# Nanobody variants against large ribosomal subunit protein uL18

The starting design was a nanobody (VHH) docked against a mostly helical face of large ribosomal subunit protein uL18. Every structure and outcome described here reflects how a prediction model saw the interface, and none was measured in a laboratory.

Target sequence: MITKTSKNAARLKRHARVRAKLSGTPERPRLNVFRSNKHIYAQVIDDVNGVTLVSASTLDKDFNAENGSDTAAAAKVGELVAKRASEKGITNVVFDRGGYLYHGRVKALADAAREAGLEF

Starting nanobody: DVQLVESGGGLVQAGGSLRLSCAASGFTISDYNMYWGRQAPGKGREWVSGIYVSFGSTAYASSVKGRFTISRDNAKNTLYLQMNNLKPEDTALYYCARHRSGSGEPGTHYWGQGTQVTVSS

This is the structural model for those sequences.
């Protein structure tokens, strides 16, 4: 396949394979990442109970940045989700990079989350 | 050469106040996310409060919110925890910590040895 839709389809297939082997529990929930052209999102998910425990994104009203799609914005989302997780006593997670490669915005988010207290 | 030294603990009556200090050396405190933790006898470590560099914000565990205030004095390179309206449940060894830097720094957080807080009824 060619073009942009081929890249997103490949990402979704990779993510499905990872999800088959990776699951968040109440004791070690899953830190999941999703990005769009304009925004980046992080969720901490308990897959056993089917609930999102905390989330953060560049759409949050607490998030005050002009650009929601660069590595600086991704780092701020990572810090914010880790801050919110800490307030709920969550420190240990399994990282799910959402089928994305571990660089750029995804890496910036993960590094900042670790710097702000998440362990993975 | 990273060192964290806590002080200001002691014995206090329920309803009283204490201010803990954490003197840092070997790094600039304003460059790192910092937190206070505590460990009660026979229990695991509990995160208490954090201070964050990116948003310049603070966060608190629900059990202490409204009673404790984290702050720092960059000129003295010192982190503080003001503890008001203390309860017997707050009895613990309190320690300050620096979060590790992202992917480039091995190991876990840097920790102080802690200062004991005992709240009597």
């Amino acid at each position: 396949m060619i073009t942009k839709t081929s890249k997103n389809a490949a990402r979704l297939k990779r993510h499905a394979r990872v999800r088959a082997k990776l699951s968040g529990t109440p004791e070690r929930p899953r830190l999941n990442v999703f990005r769009s052209n304009k925004h980046i999102y992080a969720q901490v998910i308990d897959d056993v109970n089917g609930v999102t425990l905390v989330s953060a994104s560049t759409l949050d009203k607490d998030f005050n940045a002009e650009n929601g799609s660069d590595t600086a914005a991704a780092a701020k989302v990572g810090e914010l989700v880790a801050k919110r997780a800490s307030e709920k006593g969550i420190t240990n997670v399994v990282f799910d990079r959402g089928g994305y490669l571990y660089h750029g915005r995804v890496k910036a988010l993960a590094d900042a989350a670790r710097e702000a207290g998440l362990e993975f | 050469d990273v060192q964290l030294v806590e002080s200001g603990g002691g014995l206090v009556q329920a309803g009283g106040s204490l201010r803990l200090s954490c003197a840092a050396s070997g790094f600039t405190i304003s460059d790192y996310n910092m937190y206070w933790g505590r460990q009660a006898p026979g229990k695991g470590r509990e995160w208490v409060s954090g201070i964050y560099v990116s948003f310049g914000s603070t966060a608190y565990a629900s059990s202490v919110k409204g009673r404790f205030t984290i702050s720092r004095d960059n000129a003295k390179n010192t982190l503080y925890l003001q503890m008001n309206n203390l309860k017997p449940e707050d009895t613990a060894l309190y320690y300050c910590a620096r979060h590790r830097s992202g992917s480039g720094e091995p190991g876990t957080h840097y920790w102080g040895q802690g200062t004991q807080v005992t709240v009597s009824s």

Residues are numbered sequentially along each chain, not by an antibody scheme. The binder's CDR2 lay along the target helix bearing E79, L80 and K83, with framework W47 resting on target S86 and E87. CDR1 and CDR3 met the end of a second helix, around target E115 and A116, and binder Y52 bridged the two helices.

## CDR1 and CDR3 around target E115

The first design, N33F+S101F, was strongly disfavored by the calculation. In the parent, the best design so far, CDR1 residue N33 hydrogen-bonded to the backbone of target E115 and lay against E115 and A116, while S101 in CDR3 only grazed E115. The variant could not be placed reliably. Phenylalanine cannot replace an amide's hydrogen bond, but either new ring could have been responsible.

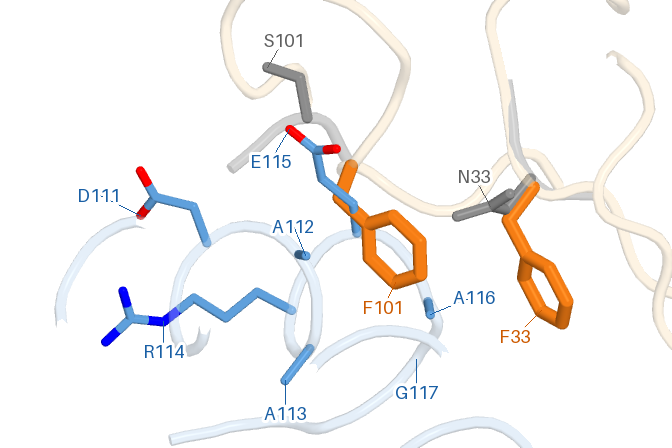
N33F+S101F overlaid on the parent's pose near target E115 and A116, with old side chains in gray, new ones in orange and target residues in blue. Dashes in these pictures mark polar contacts in a single prediction; a bond that most other predictions lack is treated as absent in the text.

## CDR2 along the helix

S54L had a large negative predicted effect on the starting design. Binder S54 had hydrogen-bonded to target E79 through both its backbone and its hydroxyl, and the leucine variant found no convincing pose. Losing the hydroxyl or adding bulk may have been costly in the loop as it then stood.

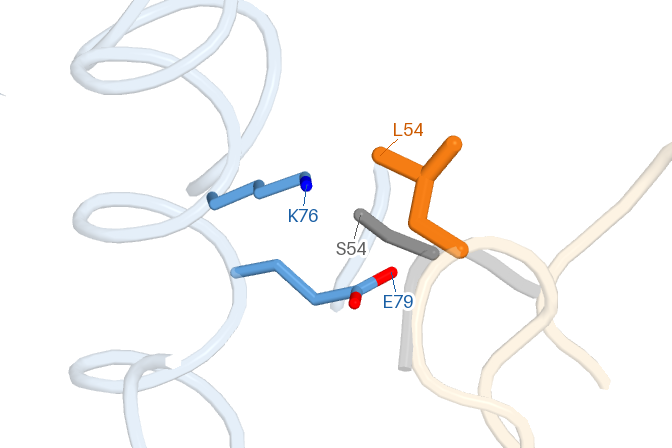
S54L overlaid on the parent's pose, beside target K76 and E79.

With A59Q, the modelled interface deteriorated sharply. The small CDR2 alanine had nestled against target K83 and E87, whereas glutamine left the binder's position uncertain. Although glutamine can pair with charged neighbors, there was probably too little room for it.

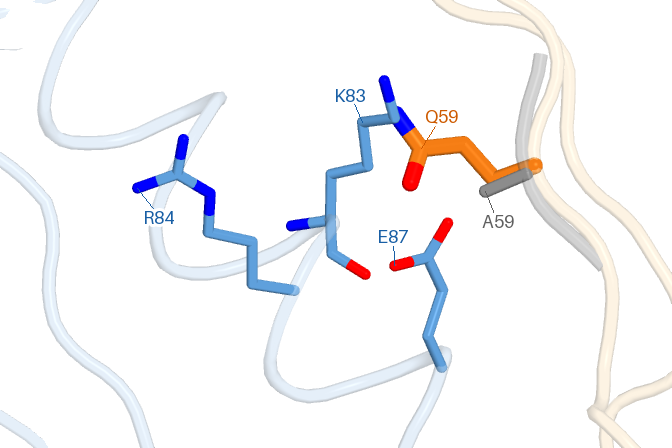
A59Q superimposed on the parent's pose, with target K83, R84 and E87.

## CDR3 and the CDR2 tip

H99K made essentially no predicted difference and was not kept. Binder H99 in CDR3 had touched target E115, A116 and G117, while lysine reached only E115. A close approach between two positive charges, binder R100 and target R114, also disappeared, so reduced repulsion may have offset the lost packing.

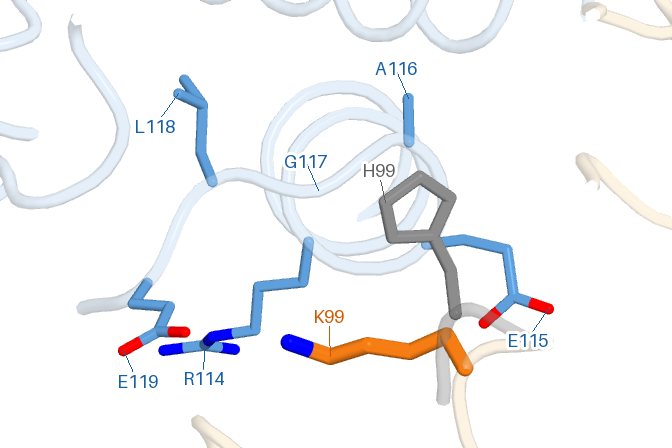
H99K beside the target stretch from R114 to E119.

F55L was predicted to improve binding, and this design became the parent. At the CDR2 tip, phenylalanine had leaned on target F63, K76 and L80. Leucine lay against target E79, L80 and K83 and kept the backbone hydrogen bond to E79, although the hydroxyl of binder S54 lost its bond there. The smaller aliphatic group may have fitted better along the helix, where the carbon stems of glutamate and lysine offer a nonpolar surface.

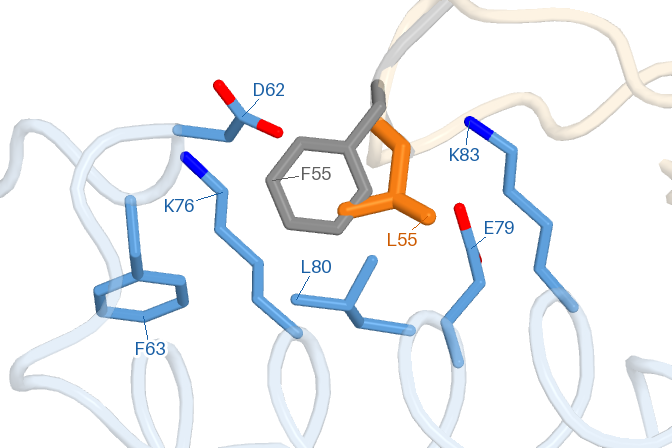
F55L among target F63, K76, E79, L80 and K83.

The calculation disfavored G104Y, so the F55L parent stayed. Neither glycine nor tyrosine at this CDR3 position held a steady contact with the target. Elsewhere, binder N33 gained a hydrogen bond to target E79 and stopped packing against E115. These contacts did not clearly explain the decline, though replacing a flexible glycine may have altered the loop.

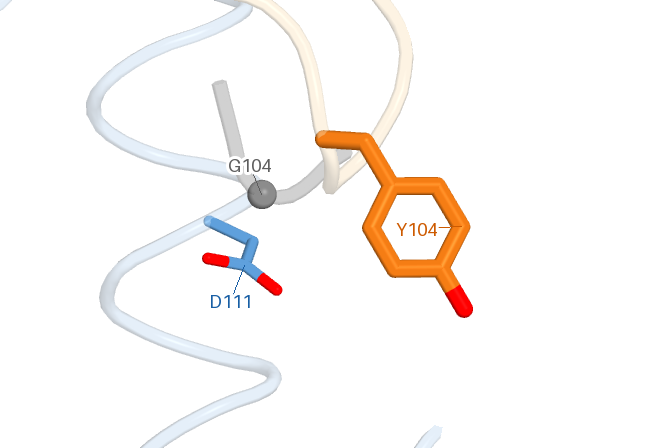
G104Y shown with target D111.

The modelled interface improved with L55I+S103R, and both edits were carried forward. Isoleucine kept leucine's contacts and added packing against target K76. In CDR3, serine had brushed target D111 and E115, and arginine came only lightly against target Y102 and D111. Binder N33 again traded its packing on target E115 for a hydrogen bond to E79. Broader helix coverage or attraction between arginine and the acidic surface could have helped, but the two edits were not separated.

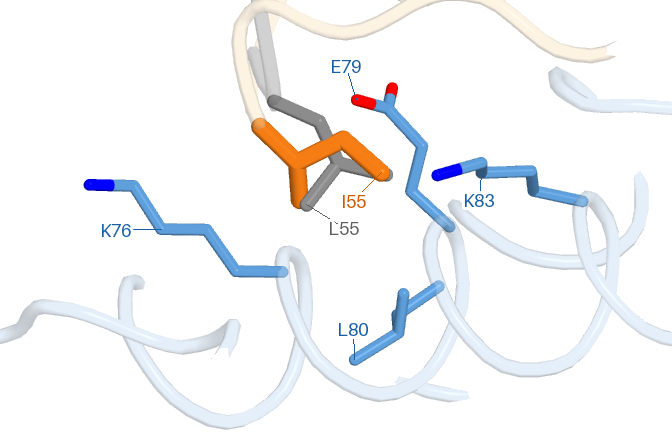
L55I with target K76, E79, L80 and K83.

## CDR1 between the helices

N33H was expected to hurt severely. In this parent, binder N33 linked both target helices, hydrogen-bonding to E79 and the E115 backbone while resting on A116. Histidine yielded no trustworthy pose. Its ring is polar too, but probably could not reproduce the reach and geometry of the small amide.

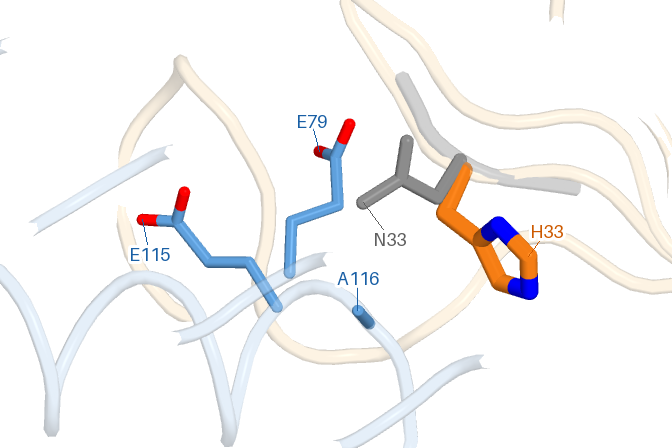
N33H overlaid on the parent's pose, near target E79, E115 and A116.

For N33R, the predicted effect was strongly negative. The asparagine that had bonded to target E79 and E115 was gone, and no dependable arrangement emerged. A positive charge might seem suited to two glutamates, but the long side chain probably did not fit between the helices.

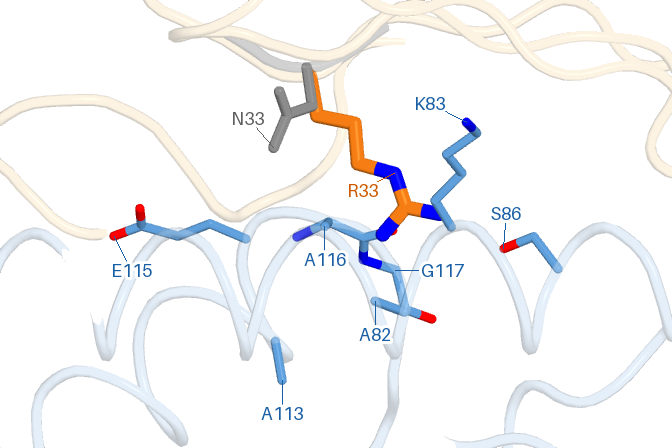
N33R placed on the parent's pose, with target A82, K83, S86, E115 and A116.

N33S+V53T was predicted to impair binding greatly. Binder S33 kept the hydrogen bond to target E79 and the packing on A116, but lacked the bond to the E115 backbone. In CDR2, T53 made a backbone hydrogen bond to target E79, which valine had only skimmed, and binder S57 lost its bond to target K83. Serine may have been too short to span both helices, although the threonine could also have contributed.

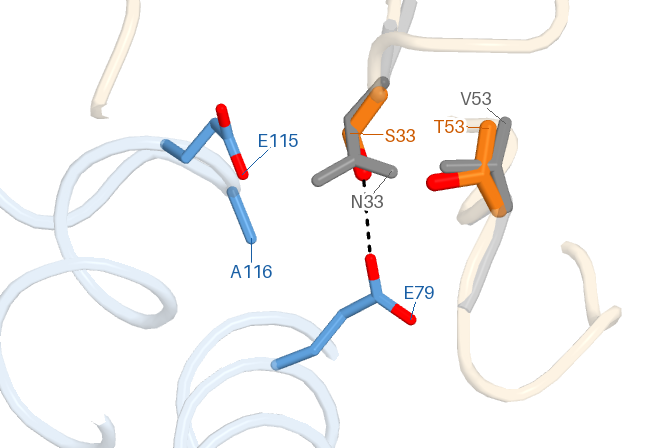
N33S+V53T beside target E79, E115 and A116.

## CDR2 and CDR3 around the two glutamates

The modelled interface deteriorated with I55L+R100I, leaving the parent unchanged. Returning to leucine gave up the contact with target K76. In CDR3, arginine's faint touch on target E115 gave way to no lasting contact from isoleucine. The result was compatible with a preference for I55, but removing a positive charge near a glutamate could also have explained it.

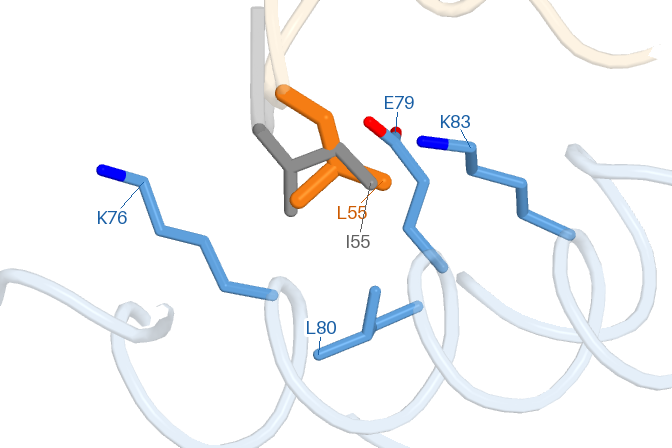
I55L against target K76, E79, L80 and K83.

G102R was about neutral in the calculation and was not adopted. The CDR3 glycine had made a backbone hydrogen bond to target E115, whereas arginine made only glancing contact with it. Attraction between opposite charges may have compensated for the missing bond.

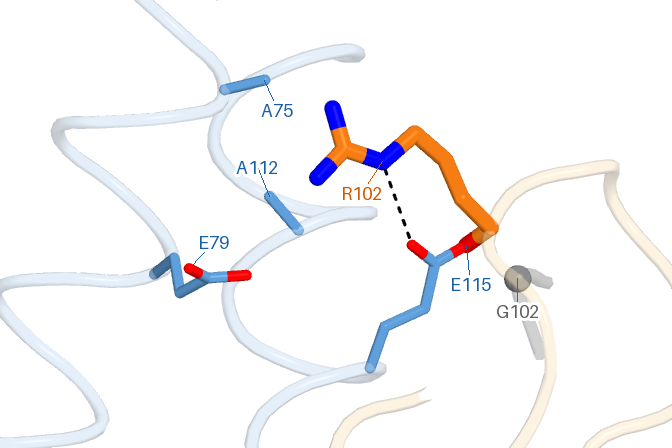
G102R near target A75, E79, A112 and E115, with the parent overlaid on the variant's pose.

S54E was heavily disfavored by the calculation. Binder S54 had held target E79 through a backbone hydrogen bond, and the variant had no well-defined placement. Repulsion between the new carboxylate and target E79 was a plausible cause.

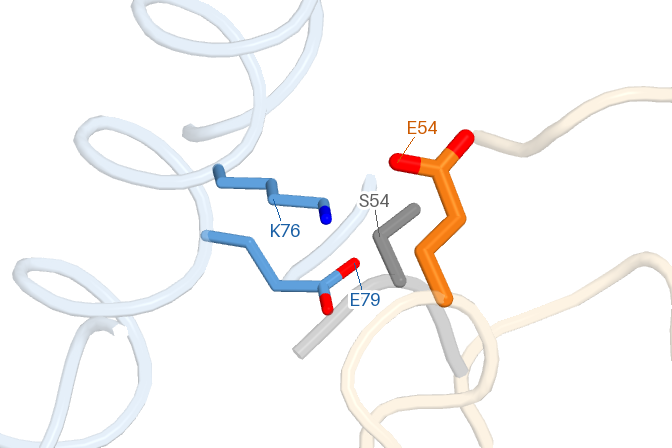
S54E superimposed on the parent's pose, beside target K76 and E79.

S54L, now made in the parent carrying I55 and R103, was predicted to improve binding and was kept. Leucine preserved the backbone bond to target E79 and added packing against A75 and E79, while binder N33 regained its packing on target E115. The same edit had fared very poorly in the starting design, so its effect depended on the background. Here the serine hydroxyl no longer bonded to target E79, which may have made it cheaper to replace, and neighboring I55 may have accommodated leucine better than F55 had.

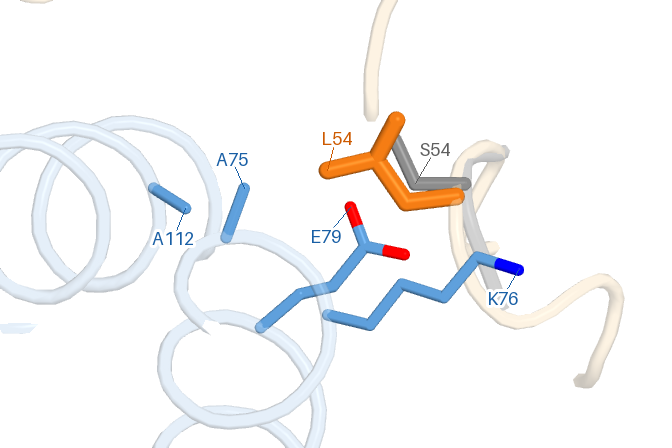
S54L with target A75, K76, E79 and A112.

I55R had a large negative predicted effect. Binder I55 had covered target K76, E79, L80 and K83, and with arginine the model could not settle on a pose. The edit probably sacrificed hydrophobic packing while putting a positive charge between two target lysines.

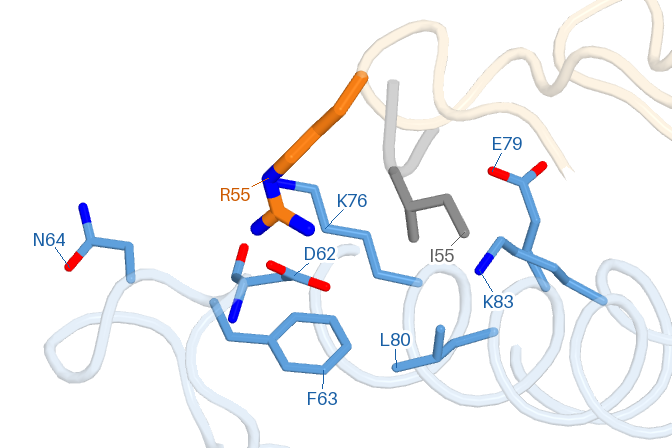
I55R overlaid on the parent's pose, among target F63, K76, E79, L80 and K83.

## The whole interface

The best design overall carried S54L+F55I+S103R. The calculation favored it over the start by a wide margin, and its interface was predicted with confidence.

Final nanobody: DVQLVESGGGLVQAGGSLRLSCAASGFTISDYNMYWGRQAPGKGREWVSGIYVLIGSTAYASSVKGRFTISRDNAKNTLYLQMNNLKPEDTALYYCARHRSGRGEPGTHYWGQGTQVTVSS

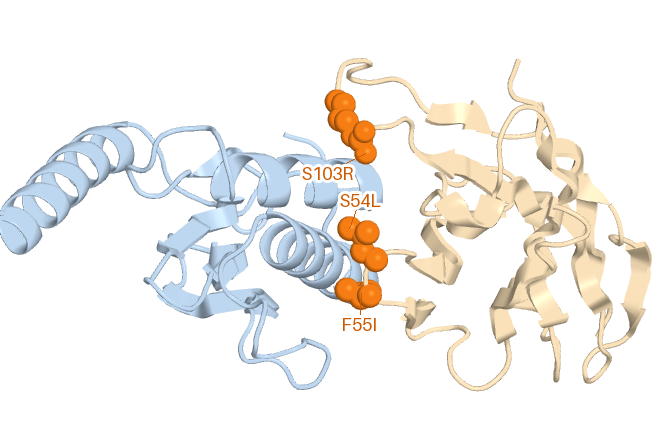
The final complex, with the target in pale blue, the binder in pale orange and side chains that differ from the start as orange spheres.

The predictions favored a binder that held both target helices, centered on E79 and E115. At binder position 33 they preferred asparagine, whose small amide bonded to both. In CDR2 they favored an aliphatic side chain at position 55, against target L80 and the surrounding side-chain stems, and leucine at 54 once I55 and R103 were present. A small residue suited position 59. Binder W47 and Y52 supplied aromatic packing but were never varied. CDR3 engaged target E115 through packing by H99, a hydrogen bond from S101 and the backbone of G102, and it tolerated a positive side chain at 99 or 102 without gain.

The calculations argued against replacing binder N33, enlarging A59 to glutamine, or placing glutamate at 54, arginine at 55 or tyrosine at 104. They also suggested retesting a rejected edit after its neighbors have changed.